# Editing a nanobody against the protocatechuate 3,4-dioxygenase alpha subunit

Starting nanobody: QVQLQESGGGLVQAGGSLRLSCAASGSKFKVIVWGWYRQAPGKEREFVATINEGGGIRYADSVKGRFTISRDNAKNTVYLQMNSLKPEDTAVYYCAVLVYDYGTPPSLRMYWGQGTQVTVSS

Target, the protocatechuate 3,4-dioxygenase alpha subunit from Lentzea (possibly a single domain of it): MTEATPGQTVGPFFHHALAYPGDSELVPFGAAGSVVLHGHVYDGAGDPVPDAMIEIRQADASGVVPAVGGSLRRRGSAFTGWGRCCTDAAGHYWFSTVEPGLPFFAVTVFARGLLDRLFTRIYLPDATDAVDGLVATRETDGRLRFDIHLQGPSETVFFTFPRT

Predicted starting complex, target first:
Amino acid sequence: MTEATPGQTVGPFFHHALAYPGDSELVPFGAAGSVVLHGHVYDGAGDPVPDAMIEIRQADASGVVPAVGGSLRRRGSAFTGWGRCCTDAAGHYWFSTVEPGLPFFAVTVFARGLLDRLFTRIYLPDATDAVDGLVATRETDGRLRFDIHLQGPSETVFFTFPRT
Amino acid sequence: QVQLQESGGGLVQAGGSLRLSCAASGSKFKVIVWGWYRQAPGKEREFVATINEGGGIRYADSVKGRFTISRDNAKNTVYLQMNSLKPEDTAVYYCAVLVYDYGTPPSLRMYWGQGTQVTVSS
């Protein structure tokens, strides 16, 4: 009964992108070497955006990008490097993962009111070539925080691709 | 603040069963993920099982098929049913929880229980 209502997302991509249980745990939380990445999604008025969907892709701690396909996480204990999380009513997202050895998370954002998905990166605080404005904050208990601003004066830097 | 209370540990013969419980109490929080972890003497703490708010479950390979995690959201309680216990399951078992704390500012917090001893004799 419960999961039918997340269909509040717009467009066909959101139907296929509905979060499955466990999609935001790339590794079990609390596992040795794990880190939590979390934050909020805000619109141009500074209001939280519920029902946004955040995808991440990353290398493992050694810097190796897994060869496993990105759109389906099925069987297996292997680290896929891929996760999804829909924001909650407060616009909050989270992932349990490992710090990538290529020191960033590749991020795709889907949200109500976007014509297409947005791409960015979230860099670890110690990344040497991080894009300004895309660096996560390390919190006192080791969690990584990054807030995503879809528009407005604090808008997150999003990448554009040459063909559209 | 969230407090965790574990119970159900003890001594059991190999092949036996135990059921662990962990109850969370406190004000103004929402549980995002429950977890069970264990630490044997001289070893690092290891993951055993997690269950998230949406019902997604993970098990360590060493316990899959023998242990079952479940929860009762009305009681803010997680359980670990441990069957077919082996001497290598001997450890202190810890409950952990990832919660969304509705304080100011709201944030994610992780809390750990004090642990409960499980001893499996040959």

The structures and binding effects described here are all computed, and none is measured. Numbering runs sequentially along each chain, without an antibody scheme.

The nanobody sits across a target loop and the neighbouring strands. Its Val33, Thr50, Ala96, Leu98 and Met110 gather around the loop's Phe29, while framework residues Tyr37 and Phe47 meet the same loop. On the strands, binder Ile32 touches Trp94, and CDR3 reaches His38, His40, His92 and Arg143. This is the first working design, and each edit is made on, and compared with, the best design so far.

## Glycine 35 to tyrosine

Binder Gly35, in CDR1, only grazes target Phe29. Tyrosine here is predicted to weaken binding severely, and the model finds no reliable pose. The space beside Phe29 is probably too tight for a second ring. Glycine stays.

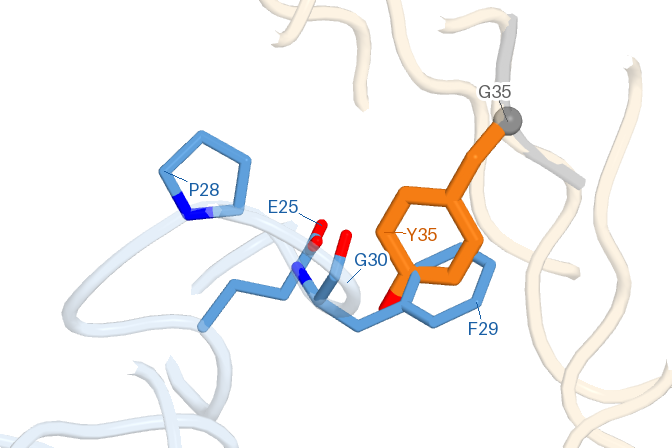
Glycine 35 to tyrosine, overlaid on the earlier pose near target Pro28 and Phe29, with the old side chain gray, the new one orange and target residues blue. These views use one predicted model apiece and draw its polar contacts as dashes; some don't hold up in repeat predictions, and the text doesn't count them.

## Arginine 58 to leucine

In CDR2, Arg58 lies against target Glu25 and Pro28 and hydrogen-bonds to the Glu25 backbone. With leucine, predicted binding is about the same. The hydrogen bond goes but both packing contacts survive, suggesting that a nonpolar surface does much of the job. The working design keeps arginine.

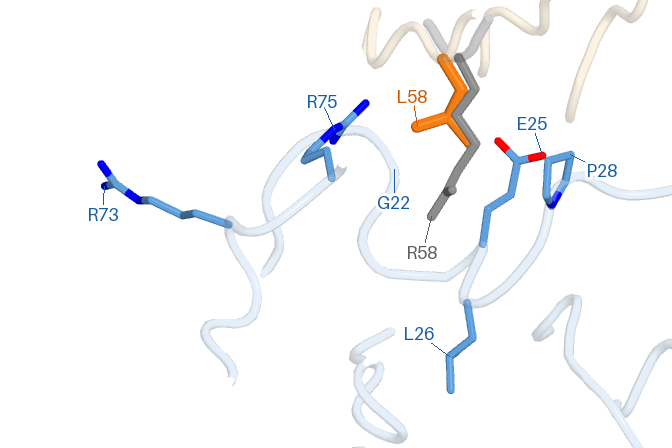
Arginine 58 to leucine, near target Glu25, Leu26 and Pro28.

## Arginine 109 to histidine

The positive charge of Arg109, in CDR3, sits close to that of target Arg143. The model sees little difference in binding after the edit. Mostly neutral histidine only brushes Arg143, so the apparent repulsion may have cost little to begin with. The edit is not kept.

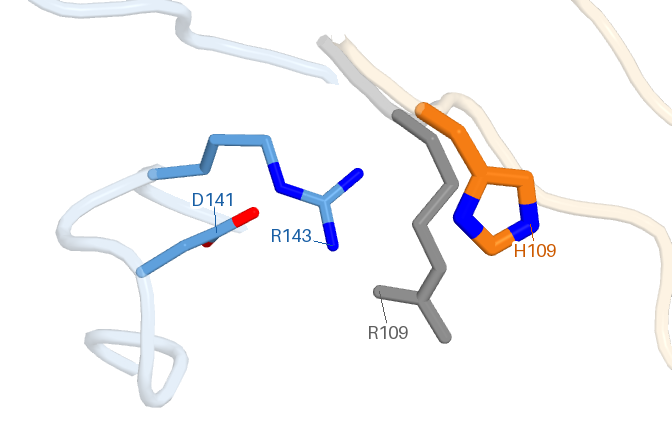
Arginine 109 to histidine, beside target Asp141 and Arg143.

## Tyrosine 100 to phenylalanine

Tyr100 of CDR3 hydrogen-bonds to target His40 and rests against His92. Phenylalanine is predicted to impair binding, and the pose becomes uncertain. Only the hydroxyl is removed, which points to its bond with His40 as a likely anchor. Tyrosine remains.

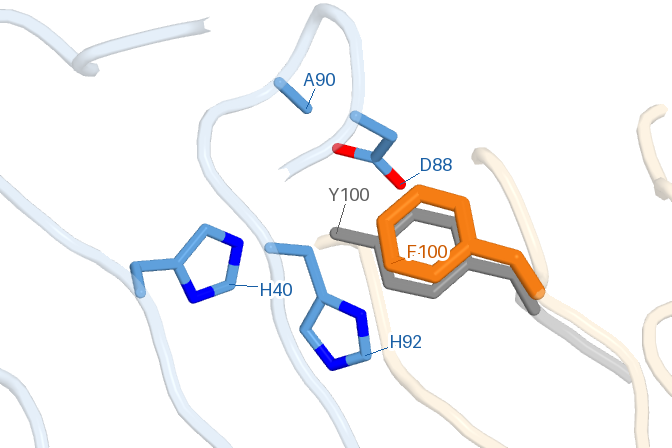
Tyrosine 100 to phenylalanine, with target His40, Ala90 and His92.

## Lysine 30 to aspartate

Lys30, in CDR1, makes glancing contact with target Asp88. The aspartate design is far less likely to bind, by the model, and has no dependable placement. Reversing the charge sets two carboxylates near each other, where they presumably repel. Lysine is retained.

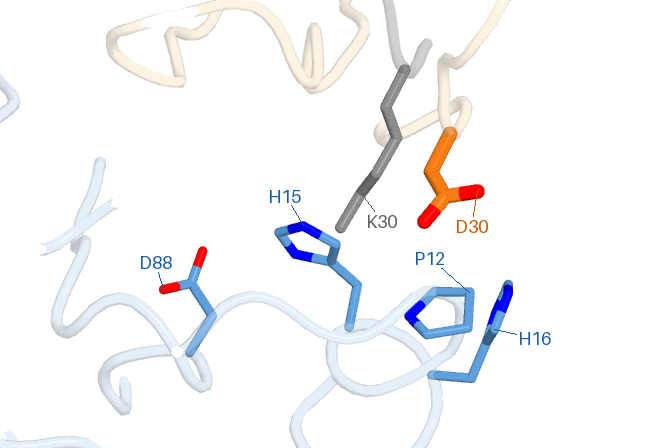
Lysine 30 to aspartate, near target His15, His16 and Asp88.

## Glycine 55 to methionine

Gly55 of CDR2 just reaches target Pro21. Methionine is predicted to weaken binding. It finds no lasting partner on the target, although binder Trp112 gains a contact with target Gly30. The contacts do not explain the loss, and the edit is dropped.

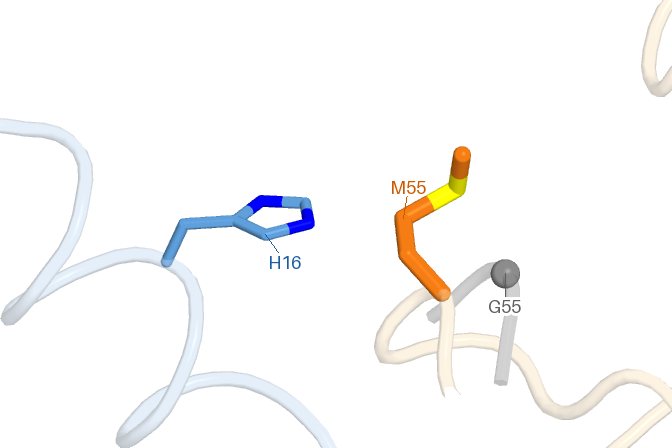
Glycine 55 to methionine, with target His16.

## Glycine 55 to leucine

The same glycine, at the fringe of target Pro21, now takes a branched side chain. This design is less likely to bind, by the model, and its pose is unreliable. Both replacements may interfere with a backbone turn that glycine adopts easily. Gly55 stays.

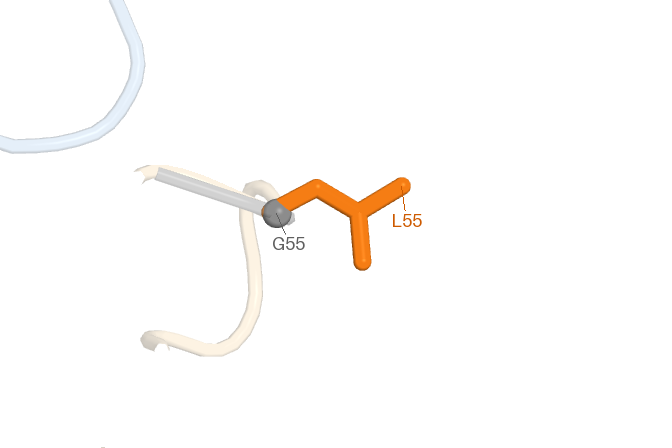
Glycine 55 to leucine, overlaid on the earlier pose, with no target residue near enough to draw.

## Leucine 98 to aspartate

Leu98, in CDR3, nestles against target Phe29 and Trp94. Predicted binding falls sharply with aspartate, and no convincing pose emerges. A carboxylate between these rings would probably shed water without finding a compensating partner. The working design is unchanged.

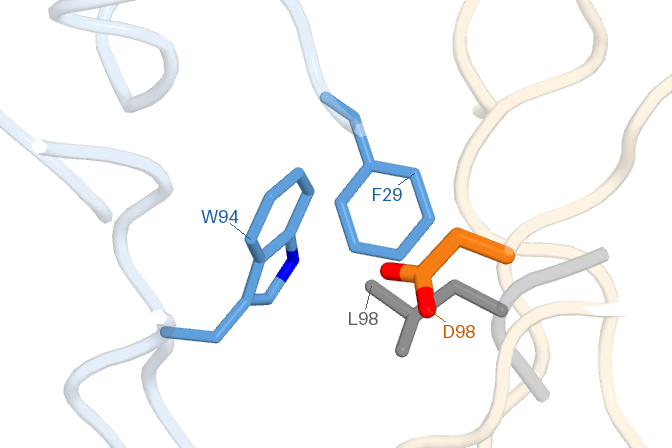
Leucine 98 to aspartate, beside target Phe29 and Trp94.

## Serine 107 to aspartate

Ser107 of CDR3 hydrogen-bonds to target Arg143. The edit is predicted to impair binding greatly, leaving the nanobody's position in doubt. Aspartate could in principle pair with arginine, but it may fit poorly here or be repelled by nearby target Glu139. Serine is kept.

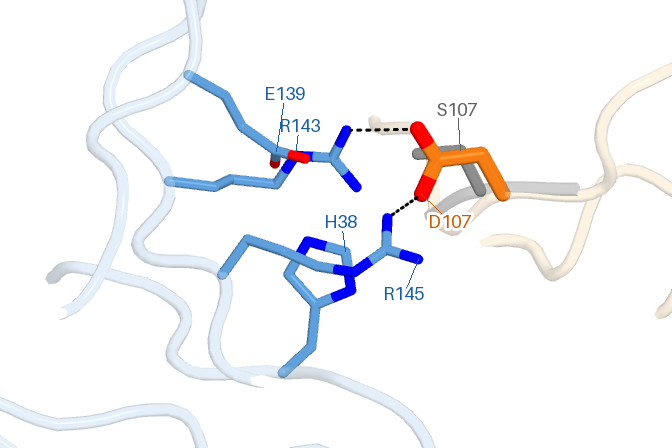
Serine 107 to aspartate, among target His38, Glu139, Arg143 and Arg145.

## Threonine 50 to tyrosine

Thr50, in CDR2, touches target Phe29. By the model, tyrosine makes the design much less likely to bind, with no trustworthy pose. As at position 35, a large ring probably takes up room that the target loop needs. Threonine stays.

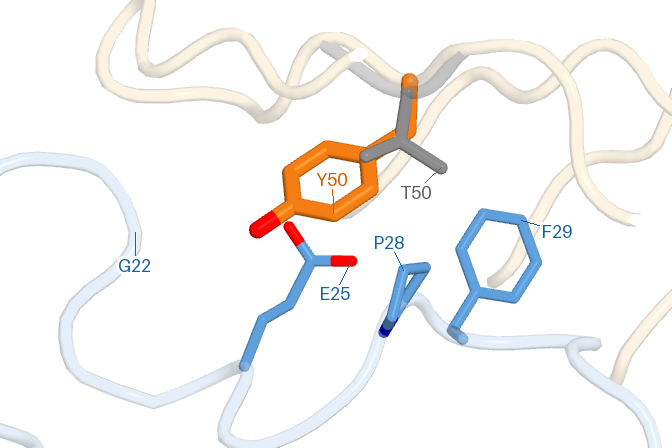
Threonine 50 to tyrosine, overlaid on the earlier pose near target Glu25, Pro28 and Phe29.

## Leucine 98 to lysine

Leu98, against target Phe29 and Trp94, now receives a positive charge. Lysine is predicted to weaken binding drastically, and the model cannot settle on a pose. Since charges of both signs fare badly, this spot seems to need a hydrophobic side chain. Leucine remains.

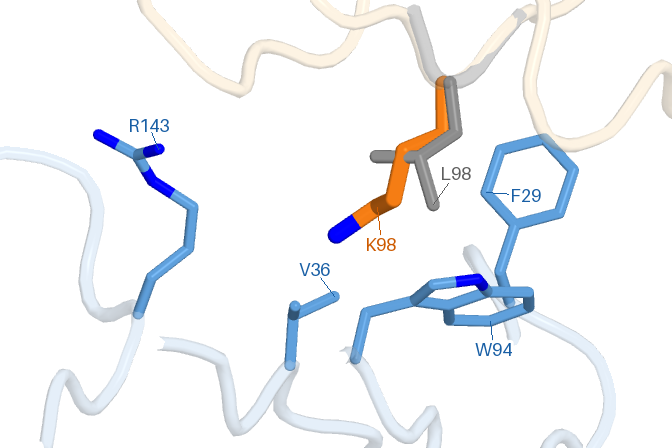
Leucine 98 to lysine, overlaid on the earlier pose among target Phe29, Val36, Trp94 and Arg143.

## Glycine 54 to glutamine

Gly54 of CDR2 skims target Pro21. Glutamine is predicted to improve binding. It lightly touches target Tyr20 and Pro21, and binder Trp112 meets target Gly30. That last contact also appeared with Met55, so these small changes do not clearly explain the gain. Gln54 enters the working design.

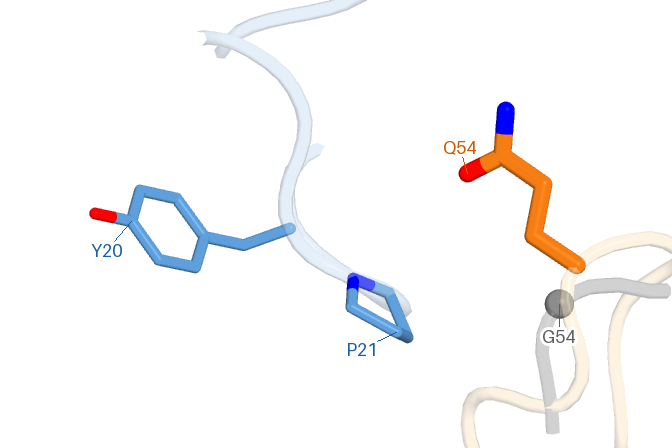
Glycine 54 to glutamine, beside target Tyr20 and Pro21.

## Asparagine 52 to threonine

Asn52, also in CDR2, has only faint contact with target Pro21 and Gly22. The edit is predicted to strengthen binding greatly. Thr52 settles against target Glu25 and Trp94, while binder Tyr37 gains packing with Phe29 and Ala31 and a hydrogen bond to the Ala31 backbone. Binder Thr50 and Ala96 lose touch with Phe29, and Leu98 with Trp94. The compact, branched threonine probably fits better beside the tryptophan and lets the interface reseat. It is carried forward with Gln54.

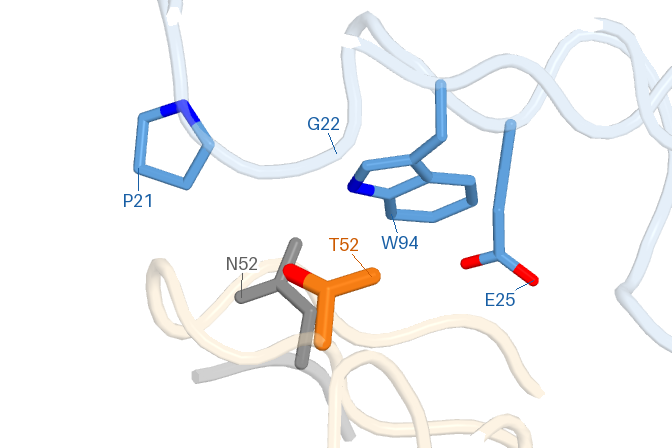
Asparagine 52 to threonine, among target Pro21, Gly22, Glu25 and Trp94.

## Methionine 110 to tyrosine

In the working design, Met110 of CDR3 leans on target Phe29. Tyrosine makes binding less likely, by the model. It keeps Phe29 and adds target Val36 and Arg143, so the contacts alone do not account for the decline. A rigid ring may be harder to accommodate than flexible methionine, which stays.

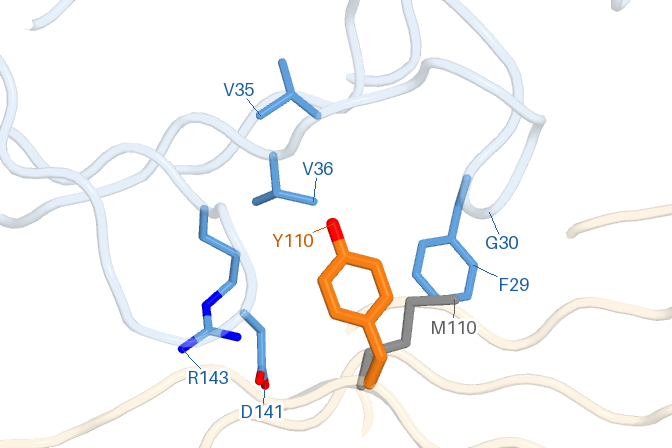
Methionine 110 to tyrosine, near target Phe29, Val36 and Arg143.

## Tyrosine 100 to histidine

Tyr100 still hydrogen-bonds to target His40 and lies against His92. Histidine is predicted to impair binding. It keeps the His92 packing but hydrogen-bonds to His92 in place of His40. Binder Leu98 regains target Trp94, while Tyr37 loses its Ala31 contacts and Lys30 loses a salt bridge it has by now formed with Asp88. Neither histidine nor phenylalanine supplies the His40 bond, suggesting that tyrosine's reach and hydroxyl both matter. Tyrosine is retained.

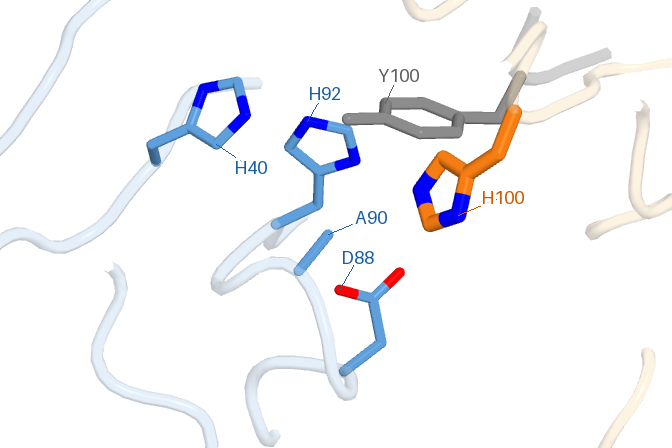
Tyrosine 100 to histidine, with target His40, Asp88 and His92.

## Lysine 30 to arginine

Binder Lys30 forms a salt bridge with target Asp88. Arginine leaves predicted binding essentially level. It preserves the bridge and adds packing against Asp88, while binder Tyr37 loses its packing with target Phe29. Either positive side chain seems acceptable here, and lysine stays.

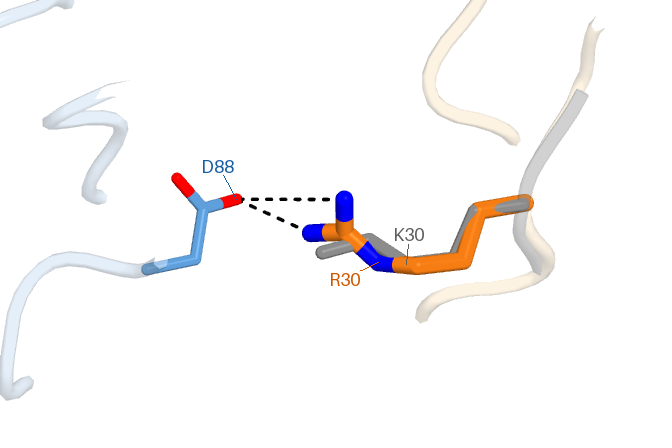
Lysine 30 to arginine, beside target Asp88.

## Isoleucine 32 to tyrosine

Ile32, in CDR1, rests on target Trp94. With tyrosine, the design is more likely to bind, by the model. The ring lies against target Trp94 and His92, and the residue hydrogen-bonds to Asp88 and His92. Binder Phe47 gains target Ala31, and Gln54 gains Gly22 and a hydrogen bond to Ser24. The Lys30 salt bridge and the contacts between Tyr37 and Ala31 are lost. Tyrosine likely suits this patch because it serves aromatic and polar neighbours at once. The edit is kept.

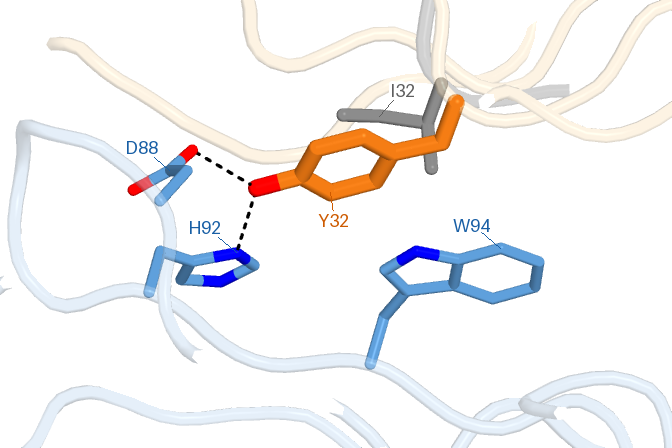
Isoleucine 32 to tyrosine, with target Asp88, His92 and Trp94.

## The resulting design

The best design overall combines glycine 54 to glutamine, asparagine 52 to threonine and isoleucine 32 to tyrosine. It is predicted to bind far more strongly than the start, with a confidently modelled interface.

Final nanobody: QVQLQESGGGLVQAGGSLRLSCAASGSKFKVYVWGWYRQAPGKEREFVATITEQGGIRYADSVKGRFTISRDNAKNTVYLQMNSLKPEDTAVYYCAVLVYDYGTPPSLRMYWGQGTQVTVSS

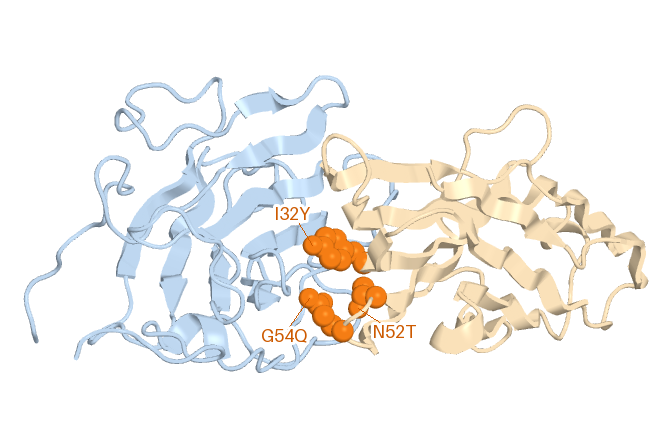
The whole final complex, with the target pale blue, the binder pale orange and the side chains that differ from the start as orange spheres.

## What this target wants from a binder

The predictions favor a snug, uncharged surface around target Phe29 and Trp94. Binder Val33 and Leu98 touch both, Tyr37 and Met110 touch Phe29, and the compact Thr52 meets Trp94. Position 98 appears to need a hydrophobic side chain. Charge there is disfavored, as is the bulk of tyrosine at 35, 50 or 110.

Along the target's strands, the model favors tyrosine at binder positions 32 and 100, pairing ring packing with hydrogen bonds: Tyr32 to Asp88 and His92, and Tyr100 to His40. Binder Leu108, never varied, covers His38 and His92 and bonds to Arg143 through its backbone.

In CDR2, the predictions prefer polar glutamine at 54, which ends up bonded to target Ser24, and glycine over large hydrophobic residues at 55. Positions 58 and 109 tolerate the replacements tried. Position 30 accepts lysine or arginine, although its salt bridge is absent from the final design. Aspartate is disfavored at both 30 and 107, even though the latter faces a target arginine.